# Substitutions in a nanobody designed against a Sphingomonas PilZ domain

The site studied here, on a PilZ domain-containing protein from Sphingomonas, mixes exposed backbone and small hydrophobic patches with acidic side chains. A binder must cover the nonpolar surface while replacing the hydrogen bonds that the polar groups would otherwise make with water.

Target sequence: MSVRFQEPRLATELPAAMILDEGAPIEAALVNFSRHGFRLHVEGRYQAGETFRLEVAGWPRLVGRVIWSDKGRIGCLFDEPPSGKVFTAMCASATGFDRAAF

Starting nanobody sequence: QVQLVESGGGLVQAGGSLRLSCTASGRTSDIYQMAWFRQAPGKERDRVSAIGLLFGMTWYHDSVKGRFTISRDNAKNTVYLQMNSLKPEDTAVYYCAALKKDNTRPRTDYDYWGQGTQVTVSS

Structure prediction before any mutation:
């Protein structure tokens, strides 16, 4: 099947924080992202439709919405997708981060 | 199952310091965050600090920022709360808590709790 049904995704394994309301951050790994969505490896179970703040070093504060949750993983959309300029900066930050000693 | 045991509480004068310890035993690979809560007489239990067990990300309630430091020793399955510049308002029973993998209510509910350790700060 054609891959043109989904936006290209940048694969990563970056540390991320999932902030639920005003609570303590839930640690996650950012698996991949596109302009409209992202996937996390994260413990716990979440309901579709839940919103949270996503924090990744070097990124602006973004709001995610859970689309699906499956043991240890969640698939999410950005509540308001970043602009093309912001997305380009996010990609550059992510690839620079990958080249570091992680 | 995971067991959490707190220690290090006691009586200390205002301005003093204490270090609390929480040691986890049992199926410790089943937890992914540890936290300290406190409860003063007649008050609700409040989260004081938390630390993630994957990357070590920390969190502090505003009332303790700059005075308390949470840390961990993975080899000992132990989390510490270093409490400096203690105030009478810090008097409470301090509880260790942990989140289990696959927790269905991570917003509000911790899965494992210790028995608590008393901290008393006198004037």
């Amino acid at each position: 099947m054609s891959v043109r049904f989904q936006e290209p995704r940048l694969a990563t394994e970056l540390p991320a924080a999932m902030i639920l309301d005003e609570g303590a951050p839930i640690e996650a790994a950012l698996v991949n992202f596109s302009r409209h969505g992202f996937r996390l490896h994260v413990e716990g179970r979440y309901q579709a439709g839940e919103t949270f703040r996503l924090e990744v070093a070097g990124w602006p504060r973004l709001v995610g919405r859970v689309i699906w949750s499956d043991k240890g993983r969640i698939g999410c959309l950005f509540d308001e997708p970043p602009s093309g300029k912001v997305f380009t900066a996010m990609c550059a930050s992510a690839t620079g981060f990958d080249r570091a000693a992680f | 199952q995971v067991q959490l045991v707190e220690s290090g509480g006691g009586l200390v004068q205002a301005g003093g310091s204490l270090r609390l310890s929480c040691t986890a035993s049992g199926r410790t690979s089943d937890i992914y965050q540890m936290a300290w809560f406190r409860q003063a007489p007649g008050k609700e239990r409040d989260r004081v600090s938390a630390i993630g067990l994957l990357f070590g990300m920390t969190w502090y309630h505003d009332s303790v920022k700059g005075r308390f430091t949470i840390s961990r020793d993975n080899a000992k399955n132990t989390v510490y709360l270093q409490m400096n510049s203690l105030k009478p308002e810090d008097t409470a029973v301090y509880y260790c808590a942990a989140l289990k993998k696959d927790n269905t209510r991570p917003r509000t509910d911790y899965d494992y709790w210790g028995q608590g350790t008393q901290v008393t700060v006198s004037s």

Residues were numbered sequentially along each chain, not by an antibody scheme. All structures and binding outcomes were a model's predictions rather than measurements.

In the starting complex, binder CDR2 residues L53 to M57 made backbone hydrogen bonds to target E27. CDR1 lay by target P25, I26 and E43, and CDR3 reached target L20, R45 and Y46. Each design was made from the best one so far, called the parent, and replaced it only if predicted to bind better.

1. R107K replaced a CDR3 arginine that packed on target L20, formed salt bridges with D21 and E50, and hydrogen-bonded to the T51 backbone. The substitution was predicted to be roughly neutral for binding and was not kept. The lysine made no steady target contact, which suggested that the arginine's network contributed little overall, as is common for exposed salt bridges.

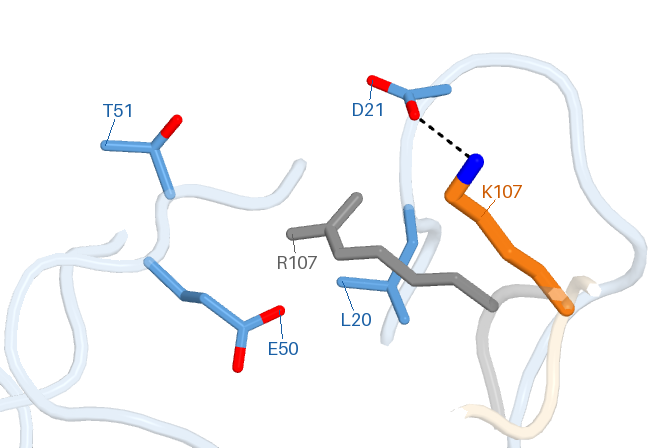
R107K beside target L20, D21, E50 and T51, with the old side chain gray, the new one orange and target residues blue. Each close-up shows one of several predicted models, with close polar atoms joined by dashes; only those that persist from model to model count as bonds in the text.

2. A50R changed a CDR2 alanine that only grazed target A24. With arginine there, the nanobody became a much weaker binder in the prediction. No reliable pose emerged, so new contacts could not be assigned. The space beside the target loop was probably too small for a long, charged side chain.

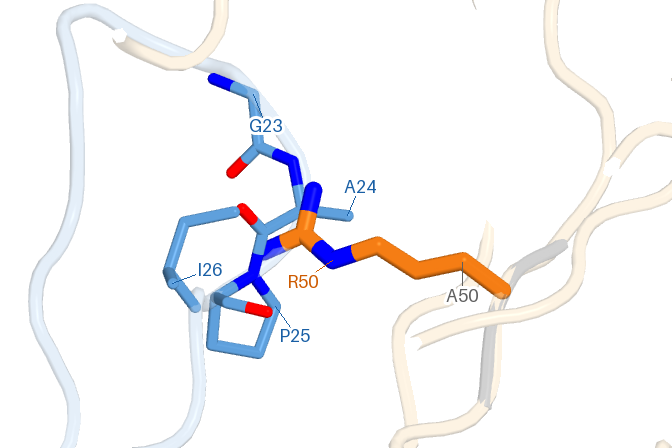
A50R laid onto the parent's pose, near target G23, A24, P25 and I26.

3. R107H again removed the arginine that reached target L20, D21, E50 and T51. Predicted affinity stood about level with that of the parent, which was retained. The histidine packed on target L20, I26 and Y46, while binder Y32 lost target I26. As in design 1, the salt bridges appeared dispensable.

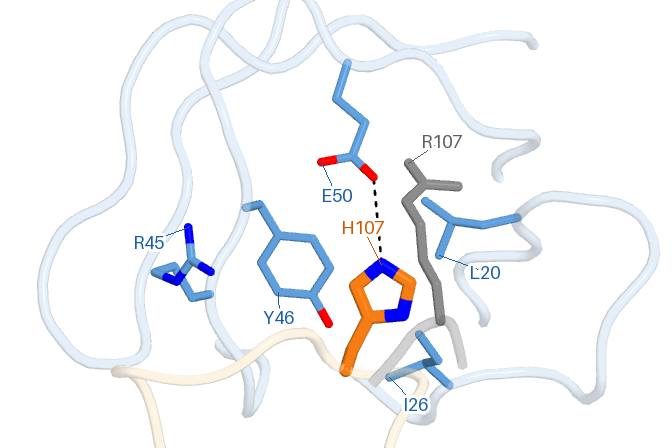
R107H with the parent laid onto the new pose, near target L20, I26, R45, Y46 and E50.

4. D102W and T104N altered CDR3, where the aspartate skimmed target G44 and R45 and the threonine packed on R45. The computed verdict was worse binding. The tryptophan reached target K71 and G72, but the asparagine scarcely met R45. Binder R47 and F55 gained contacts, while Y32 and W59 lost some. The new packing apparently did not offset the losses, and neither substitution could be blamed alone.

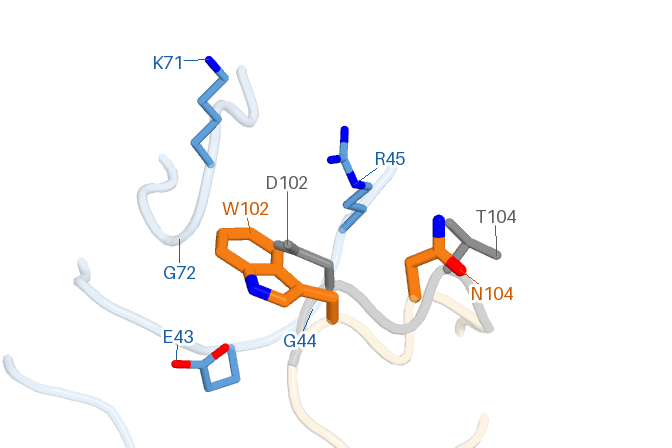
D102W and T104N near target E43, G44, R45, K71 and G72.

5. L53I changed a CDR2 leucine whose backbone hydrogen-bonded to target E27. In this binder, the substitution was predicted to be detrimental. The isoleucine kept that bond, so the contacts did not explain the result. Branching closer to the backbone may have strained the loop.

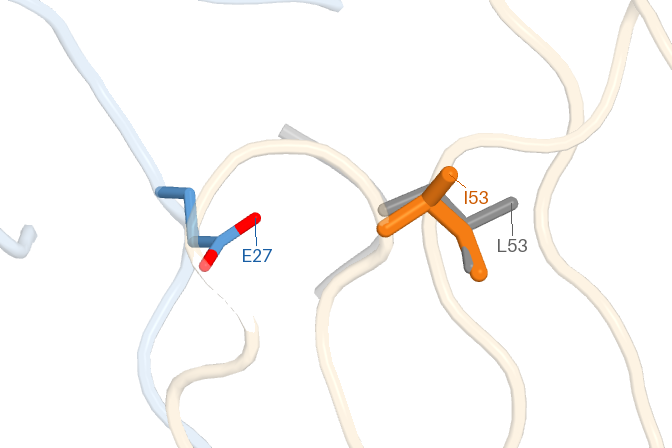
L53I beside target E27.

6. Q33F replaced a CDR1 glutamine that hydrogen-bonded to the backbone of target P25. Once it was introduced, the modelled binding became far weaker, and the complex could not be placed with confidence. Phenylalanine cannot supply that side-chain bond, and its ring may also have crowded the target.

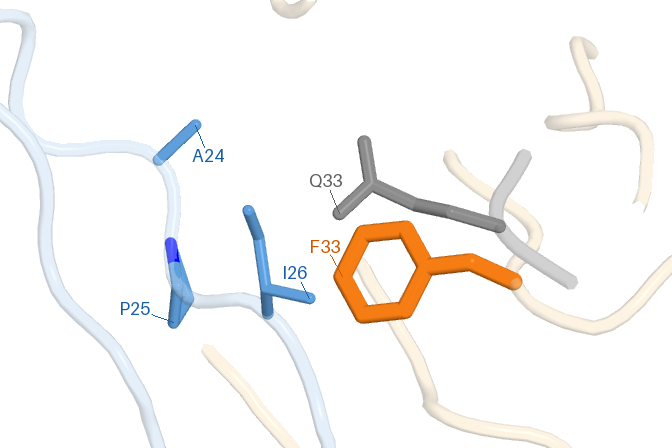
Q33F near target A24, P25 and I26.

7. Y32Q and R107K replaced the CDR1 tyrosine that packed on target I26 and E43, and the arginine that reached target L20, D21, E50 and T51. Predicted affinity stood above that of the parent, and this design became the new parent. The glutamine only brushed target I26 and E27, and the lysine E22 and G23. The pose shifted: binder F55 gained target A29, and binder W59 left target G23 and A24 to pack on A17 and hydrogen-bond to E55. Binder N103 lost its backbone bond to target R45. Because R107K alone had been neutral, Y32Q was the likely cause, perhaps by letting CDR2 settle differently.

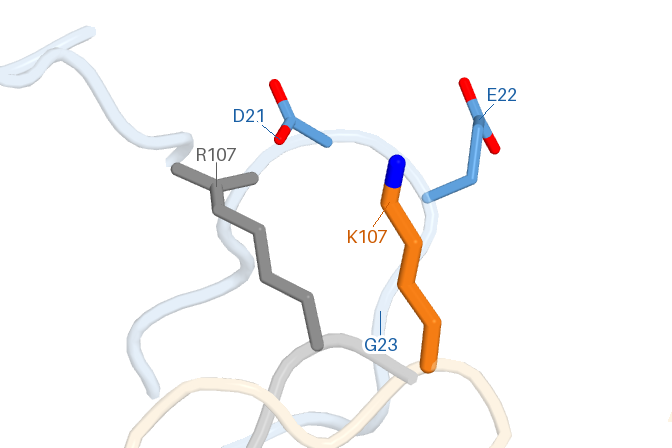
R107K with the parent laid onto the new pose, near target D21, E22 and G23.

8. P106S changed a CDR3 proline that now packed on target A24 and I26. The prediction was for better binding, and the design became the parent. The serine made a backbone-to-backbone hydrogen bond with target A24. Its neighbour, binder R105, gained packing on target L20 and a hydrogen bond to the R45 backbone. Removing the rigid ring probably let the loop position that arginine better.

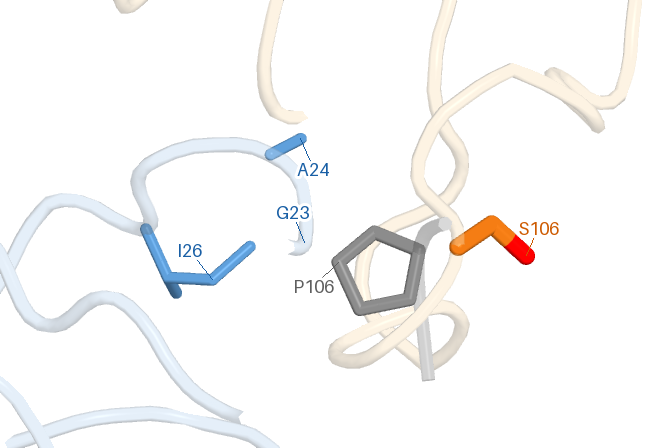
P106S near target G23, A24 and I26.

9. Q32Y restored tyrosine in place of the glutamine, which packed on target I26 in the new parent. The substitution was predicted to be strongly detrimental. The tyrosine packed on target E43 and the pose shifted. Binder F55 lost target A29, and binder W59 returned to target G23, giving up A17 and E55. This reversal supported the inference that the ring at position 32 held CDR2 in a poorer position.

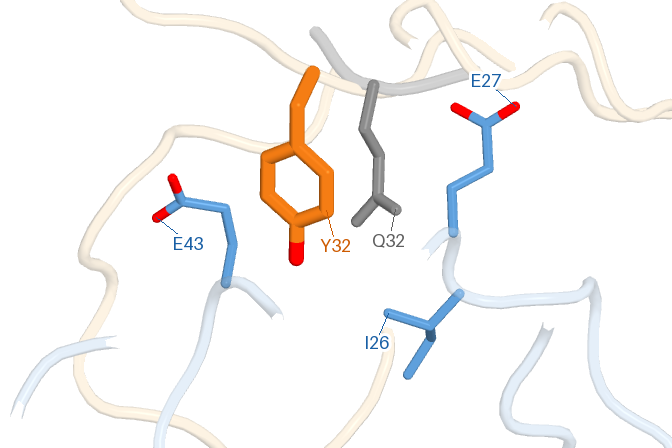
Q32Y near target I26, E27 and E43.

10. R105H replaced the CDR3 arginine that packed on target L20, hydrogen-bonded to the R45 backbone and formed a salt bridge with E50. With this change the nanobody was expected to be a much weaker binder. The histidine packed on target L20 and Y46 but made neither polar contact. Binder K101 gained a backbone bond to target G44, while binder Q32 lost target I26 and binder W59 lost target A17 and E55. Histidine, shorter and mostly uncharged, probably lacked the reach and charge needed here.

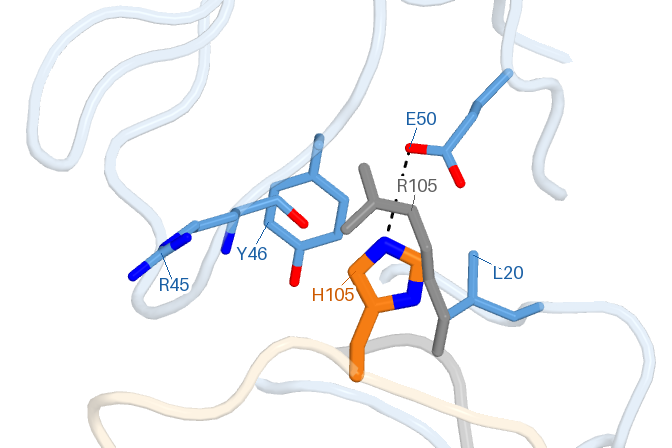
R105H with the parent laid onto the new pose, near target L20, R45, Y46 and E50.

11. K107E reversed the charge of a lysine that lay lightly against target E22, G23 and A24. Predicted affinity fell far below that of the parent. The glutamate packed on target E22, bringing like charges together, and binder W59 lost target A17 and E55. Repulsion was the likely cause, since arginine, lysine and histidine had been interchangeable here in the starting design.

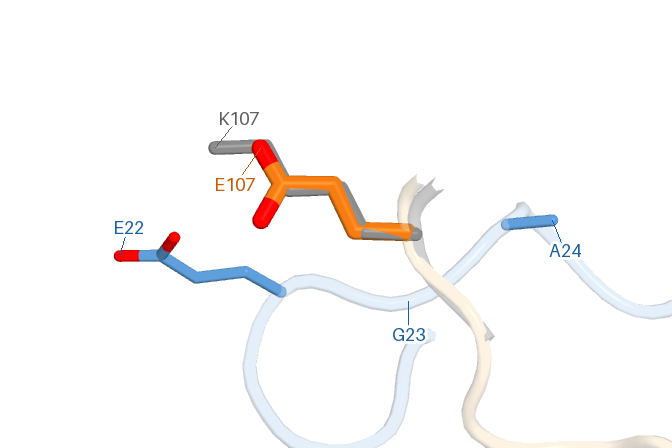
K107E near target E22, G23 and A24.

12. T104V exchanged the hydroxyl for a methyl group on a threonine that packed on target Y46. The model called binding worse. The valine still packed on Y46, but binder R105 lost target L20. As the two side chains have similar shapes, the hydroxyl may have helped set the local loop conformation.

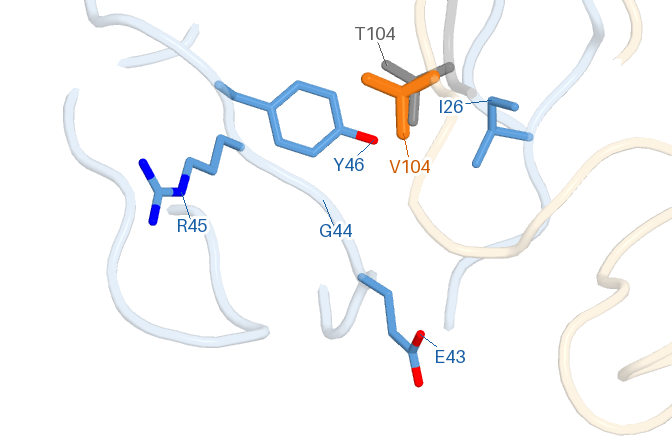
T104V near target I26, E43, G44, R45 and Y46.

13. L54Y and R105L replaced a CDR2 leucine that packed on and backbone-bonded to target E27, and the arginine that engaged target L20, R45 and E50. The pair was predicted to be highly detrimental. The tyrosine kept the E27 bond and added packing and a hydrogen bond with target E43, whereas the new leucine packed only on target I26. The pose shifted, binder W59 lost target A17 and E55, and binder S106 lost its bond to target A24. Design 10 made loss of the arginine a plausible cause, but L54Y was not tested alone.

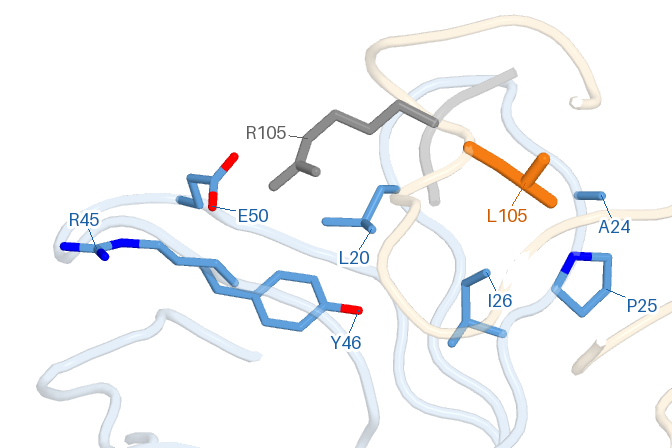
R105L near target L20, I26, R45, Y46 and E50.

14. S106P and D109N changed the serine that backbone-bonded to target A24 and a CDR3 aspartate with no stable target contact. Together they gave a weaker binder in the prediction. The asparagine likewise stayed clear of the target. The proline kept the A24 bond and packed on target A24 and I26, but binder R105 lost target L20 and the R45 backbone. This mirrored design 8 and suggested that serine mattered mainly for placing R105, although D109N may have contributed.

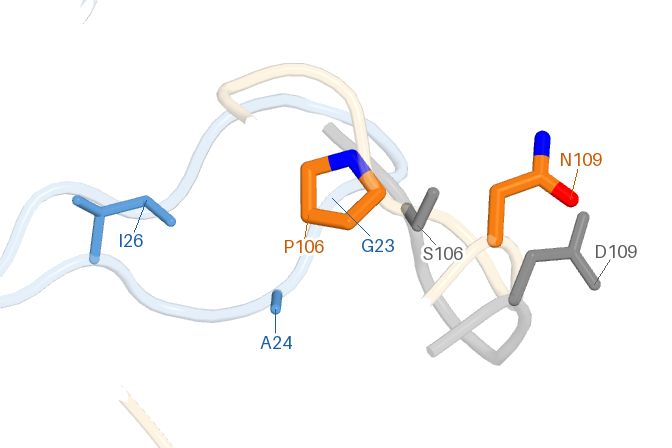
S106P and D109N, with target G23, A24 and I26.

15. F55W and T104W enlarged two residues. The CDR2 phenylalanine packed on target P15, E27 and A29 and backbone-bonded to E27, and the threonine packed on target Y46. Computed affinity stood below that of the parent. Binder W55 kept its contacts and added a hydrogen bond to the target A28 backbone, while binder W104 packed on target R45 and Y46. However, the pose shifted, binder Q32 lost target I26, and binder W59 traded target A17 and E55 for A24. Added bulk at either position may have displaced the binder.

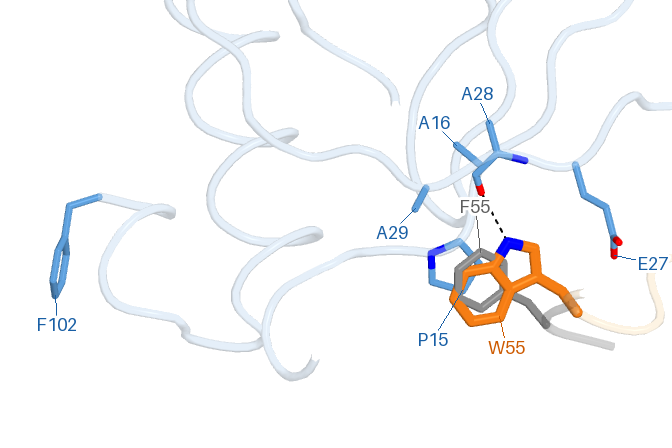
F55W near target P15, A16, E27, A28 and A29.

16. G56S and L99R replaced a CDR2 glycine that backbone-bonded to target E27 and a CDR3 leucine at the fringe of target A24 and I26. The predicted result was far worse binding. The serine kept the bond, and the arginine found no lasting partner on the target. Binder Q32, F55 and W59 lost target I26, A29 and A17, respectively. Either a less accommodating CDR2 turn or a charge near nonpolar surface could have been responsible.

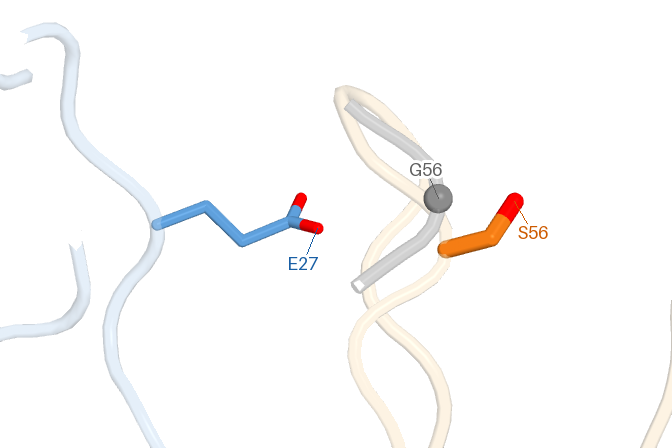
G56S beside target E27.

17. M57F and T104V changed the CDR2 methionine that packed on target P15, A16, A17 and E27 and backbone-bonded to E27, and the threonine on target Y46. The combination was predicted to harm binding greatly. The phenylalanine kept those contacts and added target P25 and E55, while the valine packed on target E43 instead. Binder Q32, F55 and W59 again lost target I26, A29 and A17. T104V alone had cost less, which pointed to an added penalty from the ring.

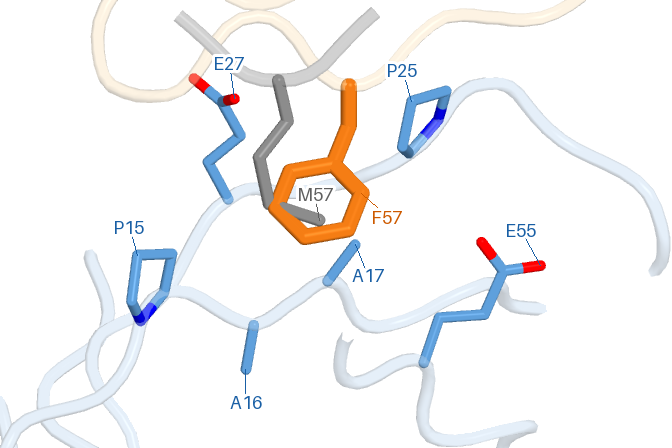
M57F near target P15, A16, A17, P25, E27 and E55.

18. M57F alone replaced the same methionine on target P15, A16, A17 and E27. The nanobody was modelled as a much weaker binder, so this substitution sufficed for a large loss. The ring again added target P25 and E55, but binder Q32, L54 and F55 lost their packing on target I26, E27 and A29, respectively. Flexible methionine probably fitted this patch without displacing its neighbours, as the rigid ring could not.

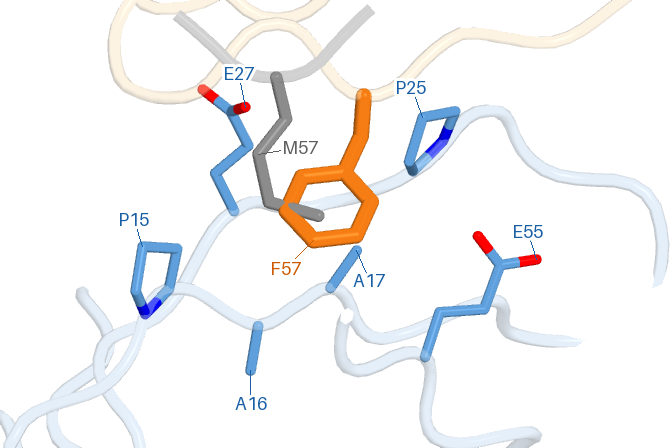
M57F as a single substitution, with target P15, A16, A17, P25, E27 and E55.

Design 8 was the best overall, carrying Y32Q, P106S and R107K. It was predicted to bind far better than the starting nanobody, with a confidently modelled interface.

Final nanobody sequence: QVQLVESGGGLVQAGGSLRLSCTASGRTSDIQQMAWFRQAPGKERDRVSAIGLLFGMTWYHDSVKGRFTISRDNAKNTVYLQMNSLKPEDTAVYYCAALKKDNTRSKTDYDYWGQGTQVTVSS

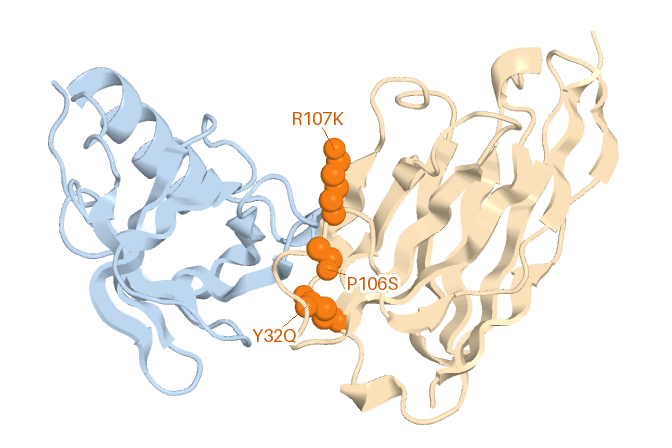
The final complex, with the target pale blue, the binder pale orange and the side chains that differ from the start as orange spheres.

The predictions favored a CDR2 whose backbone, from L53 to M57, hydrogen-bonded to target E27. Within it they preferred leucine to isoleucine at 53 and methionine to phenylalanine at 57, over target P15 to A17. Binder F55 covered target P15 and A29, and binder W59 packed on target A17 and P25 and hydrogen-bonded to E55. In CDR1 they favored glutamine at both 32, against target I26, and 33, bonded to the target P25 backbone. In CDR3 they favored threonine at 104 on target Y46, arginine at 105 spanning target L20, R45 and E50, and serine at 106 beside target A24, on which binder Y110 also packed.

The predictions disfavored aromatic rings at binder positions 32, 33 and 57, arginine in place of the small A50, shorter replacements for R105, and an acidic residue at 107 near target E22. Extra contacts from a larger side chain did not improve predicted binding in these designs, and often came with lost contacts elsewhere.